Researcher: The target is a lipoyl-binding domain-containing protein: MRLEAVILPELGTGPDMPIVVSHWYAGRGEIVWEGDRLVEVLAGPLTFDVSAPATGRLVEIRGREDDLVEPGSVLGYVAPDDERDGGDDDATERNGGNGERGPGESPRRSGRPR

The starting antibody Fv, numbered sequentially along each chain, is: VH: QVQLVQSGAEVKKPGASVKVSCKGSGYPSIIREIHWVRQAPGQRLEWIGEIFSSPDRTYYNQKFKGRVTLTVDISASTAYMELSSLRSEDTAVYYCARAKLRTGGIITFPVWGQGTLVTVSS VL: DVVMTQSPLSLPVTPGEPASISCRSSQSLVNILGNNALNWYLQKPGQSPQLLIYGASNRFSGVPDRFSGSGSGTDFTLKISRVEAEDVGVYYCMQSLQPPYTFGQGTKVEIK

Structure prediction before any mutation:
Amino acid sequence: MRLEAVILPELGTGPDMPIVVSHWYAGRGEIVWEGDRLVEVLAGPLTFDVSAPATGRLVEIRGREDDLVEPGSVLGYVAPDDERDGGDDDATERNGGNGERGPGESPRRSGRPR
Amino acid sequence: QVQLVQSGAEVKKPGASVKVSCKGSGYPSIIREIHWVRQAPGQRLEWIGEIFSSPDRTYYNQKFKGRVTLTVDISASTAYMELSSLRSEDTAVYYCARAKLRTGGIITFPVWGQGTLVTVSS
Amino acid sequence: DVVMTQSPLSLPVTPGEPASISCRSSQSLVNILGNNALNWYLQKPGQSPQLLIYGASNRFSGVPDRFSGSGSGTDFTLKISRVEAEDVGVYYCMQSLQPPYTFGQGTKVEIK
């Protein structure tokens, strides 16, 4: 089975900034689309969303809520659906970085970690 | 073949509520992240909020101060927007849209519903 | 809220000639990855908005190469090198940096 890793990218926060998994937007076994926001992390006052690297089933979650994680950490795995044309987007970059949240949530930050 | 199909036009009186549906088809989990946007006559597009298919993950534009409720019915592949305490200013076309986070961290709306006209008149 | 300001608001054009639309934001749209969170949508008469440009300069799939976007930070431009009749409609810029996501007033492009 071919798996695509959900990887926390380098955030430019420096090596001493703790990064914590805040919550997942999807659960194990769910079908996700490439580019779906899957998991929010917190780096100080900043939030950052990590996206699905491919369209398919989220088969494993390794960065559970409240876990300390580092850039390069594997937060989970997607089993790609090879039969689908993963949408009409570019497929060259699999991680996203929008640390903003909607109204009525915790205080907003730019996508930079705390 | 990915598409979002919305419920039909509504005419409401001030003080009433309206519930607009947005049914997705073409792929599993198409309603996993749905945003709602409205456009009053002659006005710009206005973001209302977003919902993930988890009932604990809903985000609202504060302008709507508890008048809007977003929900999903996963088994029916349908998202809903309910707007209460309607005013004449709420007359608008209401759209649902599927979000996608692009390379470089850019949120986009590549798929939109056809829109639902809600008219609020006395 | 991030305020998005477009100019002009009305743009009558002769077919085959270029068009240019300006969009300015009240704050920088550069995100944590260093990219501009600015998108352009076209709403043709009677239709839903459709994505044209994302990240200031990237054409969405299927968008003709006569459309191009440029700019960074707070000042952005959409250009149409040779306007065709099918390009009529209202063009909106949108910031996608932070909620509430906000749109410009729109620029109505029409054939004169």

Modeller: All structures and binding outcomes here are computed predictions, not measurements.

Researcher: What does light-chain Phe60Ala, in CDR-L2, do?

Modeller: Predicted affinity is about the same. Phenylalanine rests against target Asp88, while alanine has no lasting contact and the pose shifts. That contact seems dispensable, and the starting design remains the current lead.

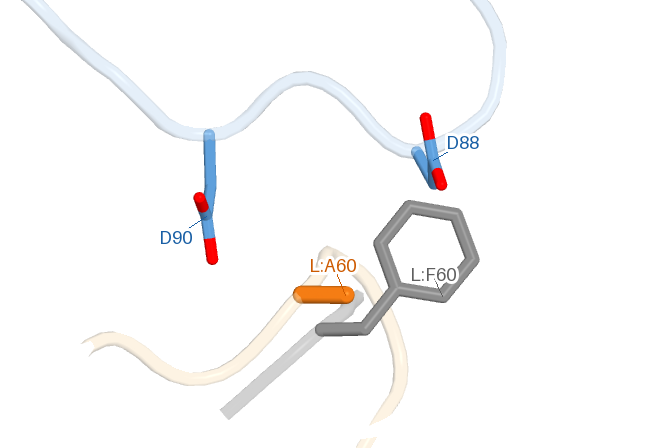
Light-chain Phe60Ala, with the old side chain gray, the new one orange, and target Asp88 and Asp90 blue. Dashes in these pictures mark polar contacts in a single prediction; the text follows the consensus of the predictions, so the two can differ.

Researcher: And heavy-chain Arg57Thr, in CDR-H2?

Modeller: It is predicted to bind worse. Arginine hydrogen-bonds to target His23 and lies against both it and Tyr25. Threonine may be too short to do so, though the variant has no reliable pose to check.

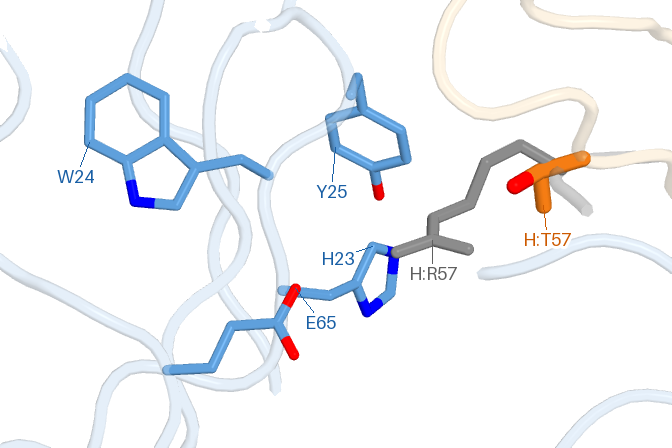
Heavy-chain Arg57Thr, overlaid on the earlier pose, with target His23 and Tyr25.

Researcher: What about heavy-chain Arg32Lys + light-chain Ser96Phe, in CDR-H1 and CDR-L3?

Modeller: The predicted effect is strongly negative. The arginine forms a salt bridge with target Asp36, touches Val32 and hydrogen-bonds to the Tyr25 backbone; the serine has no consistent partner. Lysine keeps the charge but may not reproduce that network. With two mutations and an uncertain pose, neither can be blamed alone.

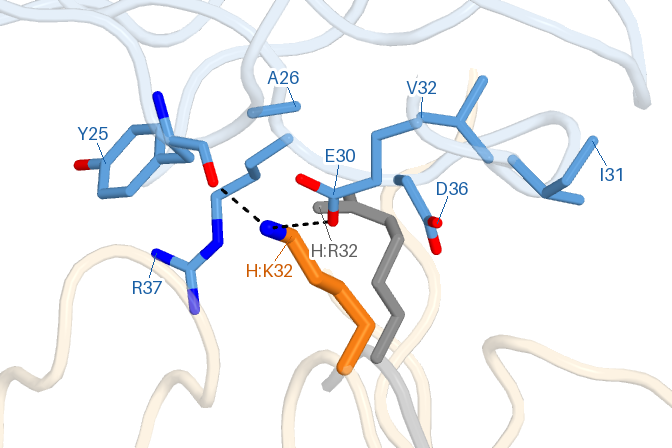
Heavy-chain Arg32Lys with target Tyr25, Val32 and Asp36.

Researcher: How does light-chain Ile32Lys, in CDR-L1, fare?

Modeller: Predicted affinity falls steeply. Isoleucine sits against target Phe48. The variant cannot be placed confidently, but a charged side chain probably suits this hydrophobic spot poorly.

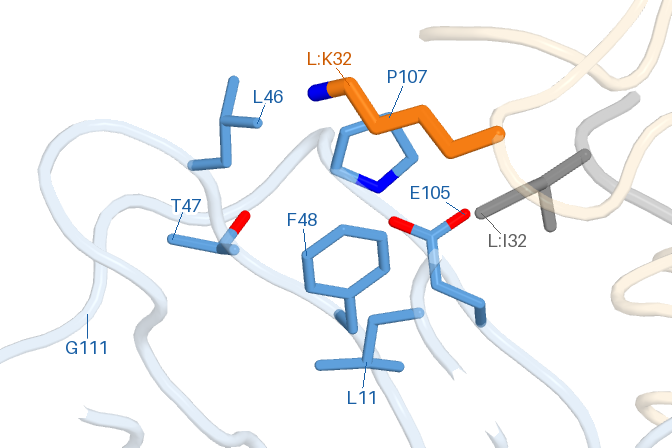
Light-chain Ile32Lys with target Leu11, Leu46 and Phe48.

Researcher: And heavy-chain Thr103Asp + light-chain Pro99Tyr, in the two CDR3 loops?

Modeller: The predicted effect is roughly neutral, so neither is kept. Aspartate retains threonine's contact with target Glu93 but loses its hydrogen bond to Asp90. Tyrosine grazes target Arg37, whereas proline touched Arg101. The shifted pose also brings heavy-chain Arg57 against target Arg109, so gains and losses may cancel.

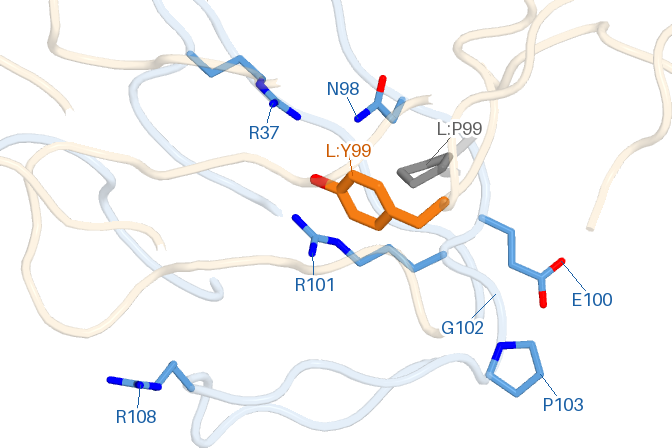
Light-chain Pro99Tyr with target Arg37 and Arg101.

Researcher: What happens with heavy-chain Arg98Val, in CDR-H3?

Modeller: It is predicted to destabilize the complex greatly. Arginine lies against target Trp33 and pairs with the charge of Asp36. No dependable pose emerges, but valine cannot form that salt bridge.

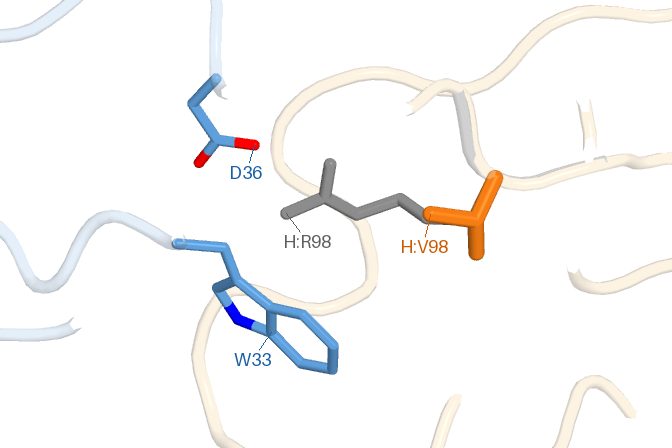
Heavy-chain Arg98Val, overlaid on the earlier pose, with target Trp33 and Asp36.

Researcher: What about light-chain Pro99Arg?

Modeller: Predicted affinity rises sharply, and this becomes the current lead. The pose shifts, and proline's contact with target Arg101 gives way to an arginine near target Arg37. Like charges normally repel, so these contacts do not explain the gain.

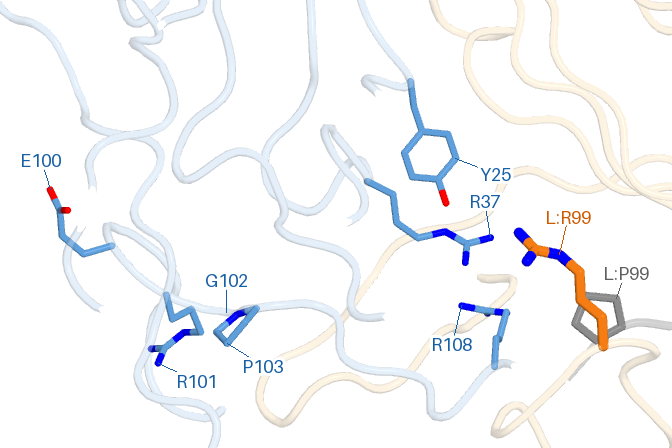
Light-chain Pro99Arg with target Arg37 and Arg101.

Researcher: On that background, what does heavy-chain Arg57Val do?

Modeller: The predicted effect is negative. Arginine's hydrogen bond and packing with target His23 shrink to a glancing touch. As with threonine, insufficient reach is a plausible cause.

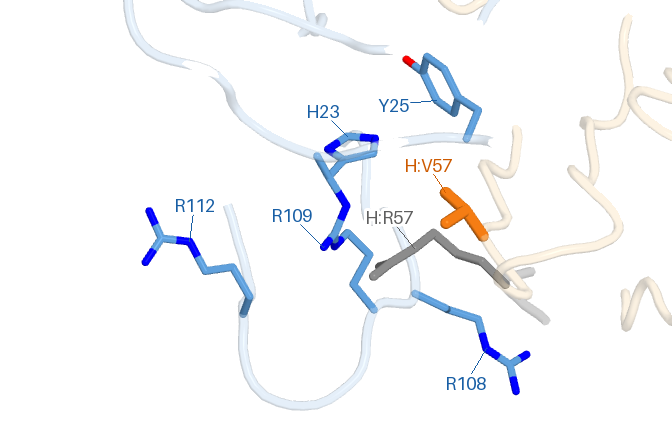
Heavy-chain Arg57Val with target His23 and Tyr25.

Researcher: And light-chain Arg99Glu?

Modeller: It is predicted to bind worse, so arginine stays. In a shifted pose, glutamate replaces the like-charge approach to target Arg37 with salt bridges to Arg101 and Arg112. That looks favorable and leaves the result unexplained, although both partners lie in a probably flexible tail, where pairing may be worth little.

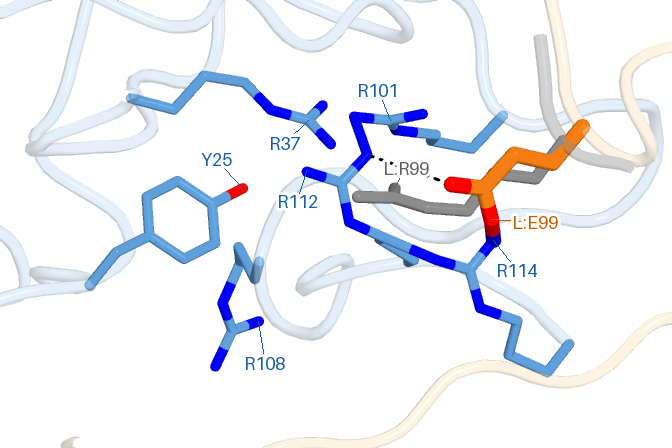
Light-chain Arg99Glu with target Arg37, Arg101 and Arg112.

Researcher: How about heavy-chain Asp56Pro + light-chain Ile32Leu, in CDR-H2 and CDR-L1?

Modeller: The pair is predicted to stabilize the complex, and both join the current lead. Leucine keeps isoleucine's contacts with target Thr13, Leu46 and Phe48, adding Leu11 and a backbone-to-backbone hydrogen bond with Gly12. Heavy-chain position 56 has no persistent contact before or after. As the pose moves, heavy-chain Tyr59 replaces Pro55 against target Tyr25, and heavy-chain Tyr27 leaves target Ile31. Leucine may fit the hydrophobic patch better, or proline may stiffen its loop; their contributions cannot be separated.

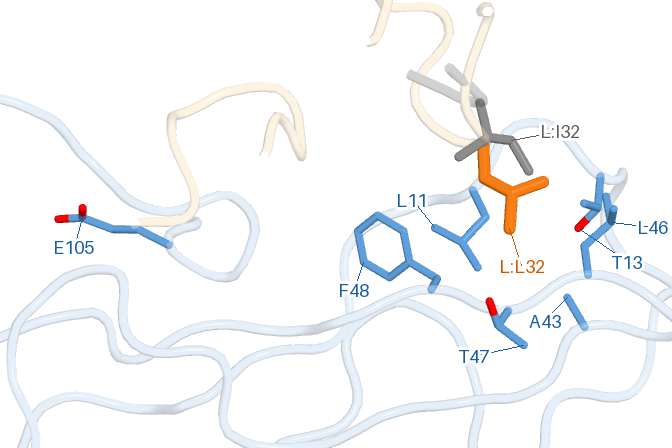
Light-chain Ile32Leu with target Leu11, Thr13, Leu46 and Phe48.

Researcher: What does heavy-chain Phe52Ser, in CDR-H2, do?

Modeller: Predicted affinity falls a long way. Phenylalanine touches both target Tyr25 and Arg37, while serine keeps only Tyr25. Heavy-chain Ser29, Pro55 and Arg57 also lose packing contacts, suggesting that the ring helps seat the surrounding loops.

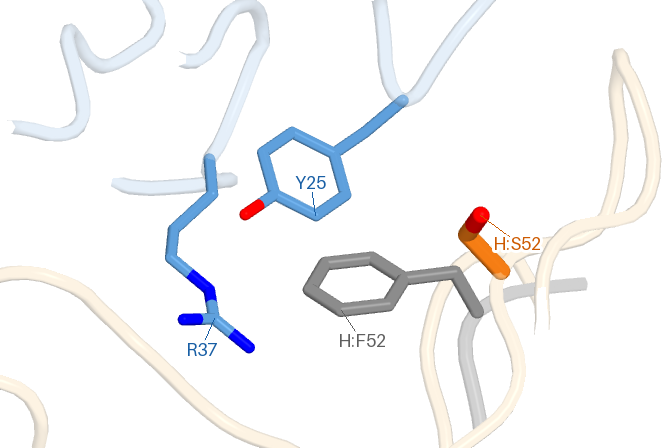
Heavy-chain Phe52Ser with target Tyr25 and Arg37.

Researcher: And heavy-chain Arg98Tyr + light-chain Tyr54Ala, the latter in the framework?

Modeller: This variant is predicted to bind much worse. The new tyrosine still meets target Trp33, but a hydrogen bond replaces the salt bridge to Asp36. Lost charge would fit the valine result too. However, removing light-chain Tyr54 could matter indirectly, even though neither it nor alanine steadily touches the target.

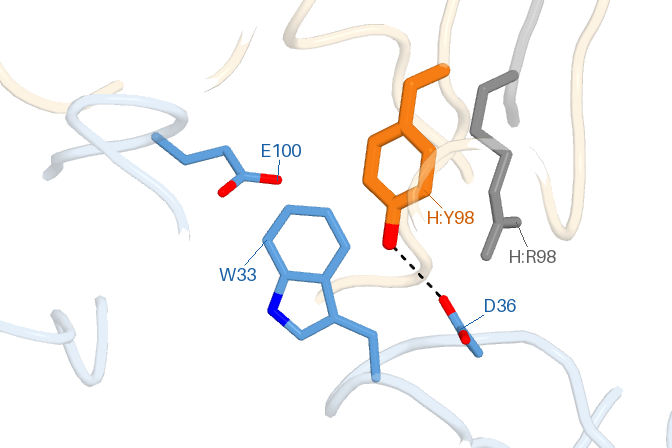
Heavy-chain Arg98Tyr with target Trp33 and Asp36.

Researcher: What about heavy-chain Arg32Leu?

Modeller: It is predicted to destabilize the complex severely. In the current lead, arginine forms salt bridges with target Glu30 and Asp36, touches Val32 and hydrogen-bonds to the Ile31 backbone. Leucine merely rests against Asp36. Its loop gains some contacts and loses others, including those between heavy-chain Ser29 and target Ile31. This acidic site appears to need arginine's branched, charged tip.

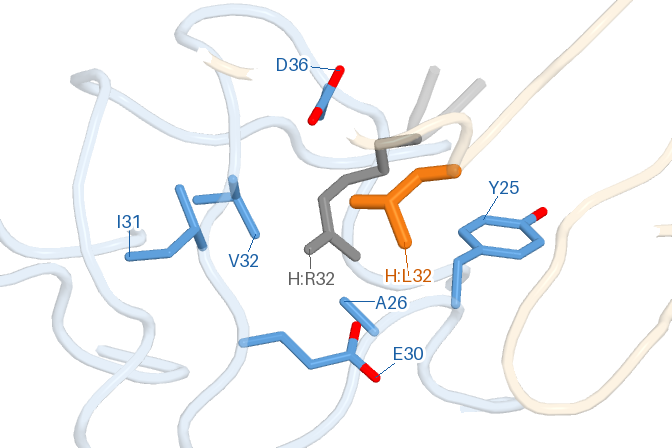
Heavy-chain Arg32Leu with target Glu30, Ile31, Val32 and Asp36.

Researcher: How does heavy-chain Ile30Ala, in CDR-H1, fare?

Modeller: The predicted effect is positive, and the mutation is carried forward. Isoleucine has no stable contact in the preceding lead, whereas alanine nestles against target Trp33. Heavy-chain Tyr27 gains a hydrogen bond to target Asp81, and heavy-chain Pro28 meets target Ile31. Heavy-chain Arg32 bonds to the target's Tyr25 backbone but loses its Asp36 salt bridge, and heavy-chain Leu101 leaves target Asp49. The smaller side chain may let the loop settle better overall.

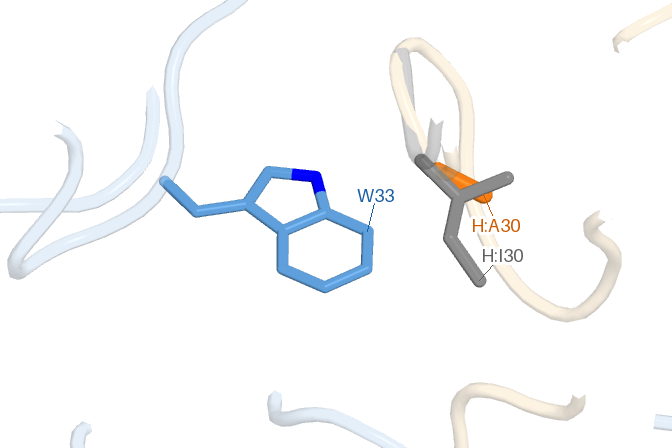
Heavy-chain Ile30Ala with target Trp33.

Researcher: And heavy-chain Arg57Ser + light-chain Phe60Asn?

Modeller: Predicted affinity falls. Arginine lies against target His23 and Tyr25, while serine only brushes His23. Asparagine loses phenylalanine's contact with target Asp90. The earlier single mutations point toward losing arginine as the cause, but this pair does not isolate it.

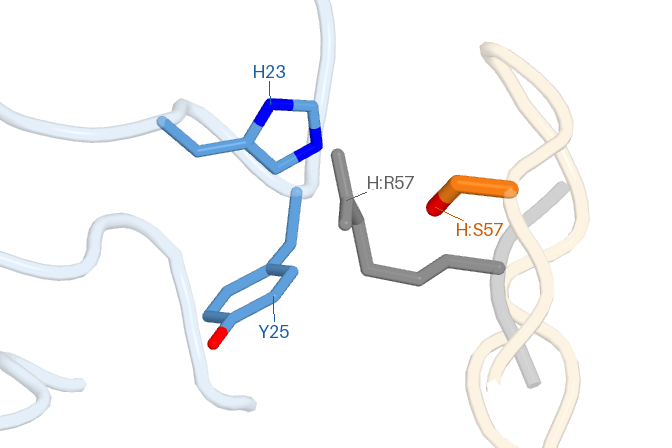
Heavy-chain Arg57Ser with target His23 and Tyr25.

Researcher: What does light-chain Leu32Tyr do?

Modeller: It is predicted to bind far worse. Tyrosine keeps target Phe48 but loses leucine's contacts with Leu11 and Leu46 and the backbone bond to Gly12. Neighboring light-chain Leu33 also leaves target Phe48. The ring is probably too bulky for this patch.

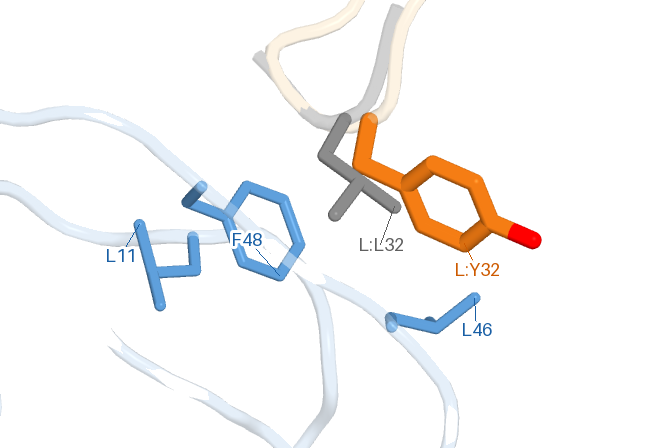
Light-chain Leu32Tyr, with the old binder overlaid on the new pose, beside target Leu11, Leu46 and Phe48.

Researcher: Which design comes out best overall?

Modeller: The one carrying heavy-chain Ile30Ala + Asp56Pro and light-chain Ile32Leu + Pro99Arg. It is predicted to bind far better than the start, with a confidently modelled interface.

Its sequence is: VH: QVQLVQSGAEVKKPGASVKVSCKGSGYPSAIREIHWVRQAPGQRLEWIGEIFSSPPRTYYNQKFKGRVTLTVDISASTAYMELSSLRSEDTAVYYCARAKLRTGGIITFPVWGQGTLVTVSS VL: DVVMTQSPLSLPVTPGEPASISCRSSQSLVNLLGNNALNWYLQKPGQSPQLLIYGASNRFSGVPDRFSGSGSGTDFTLKISRVEAEDVGVYYCMQSLQRPYTFGQGTKVEIK

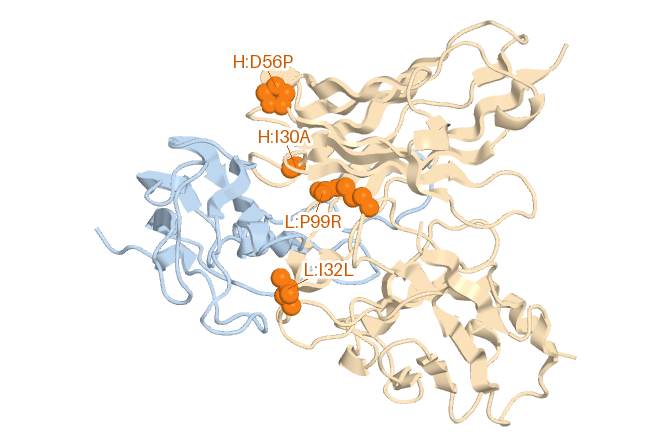
The final complex, with the target pale blue, the binder pale orange and side chains that differ from the start as orange spheres.

Researcher: So what does this target want from a binder?

Modeller: The predictions favor arginines at heavy-chain 32 and 98, facing the target's acidic Glu30 and Asp36, with a small alanine at heavy-chain 30 beside target Trp33. They favor phenylalanine at heavy-chain 52 against target Tyr25 and Arg37, and a long arginine at heavy-chain 57 reaching target His23. Heavy-chain Glu33 and Glu50 also pair with target Arg37, though no variant tests them.

At light-chain 32, they favor an aliphatic side chain against target Leu11, Leu46 and Phe48, with leucine's advantage seen only alongside heavy-chain Pro56. Arginine is preferred at light-chain 99 for unclear reasons, while light-chain 60 appears tolerant. They argue against shortening or neutralizing those heavy-chain arginines, removing the heavy-chain Phe52 ring, putting lysine or tyrosine on the hydrophobic patch, or assuming that extra salt bridges to the target's tail will help.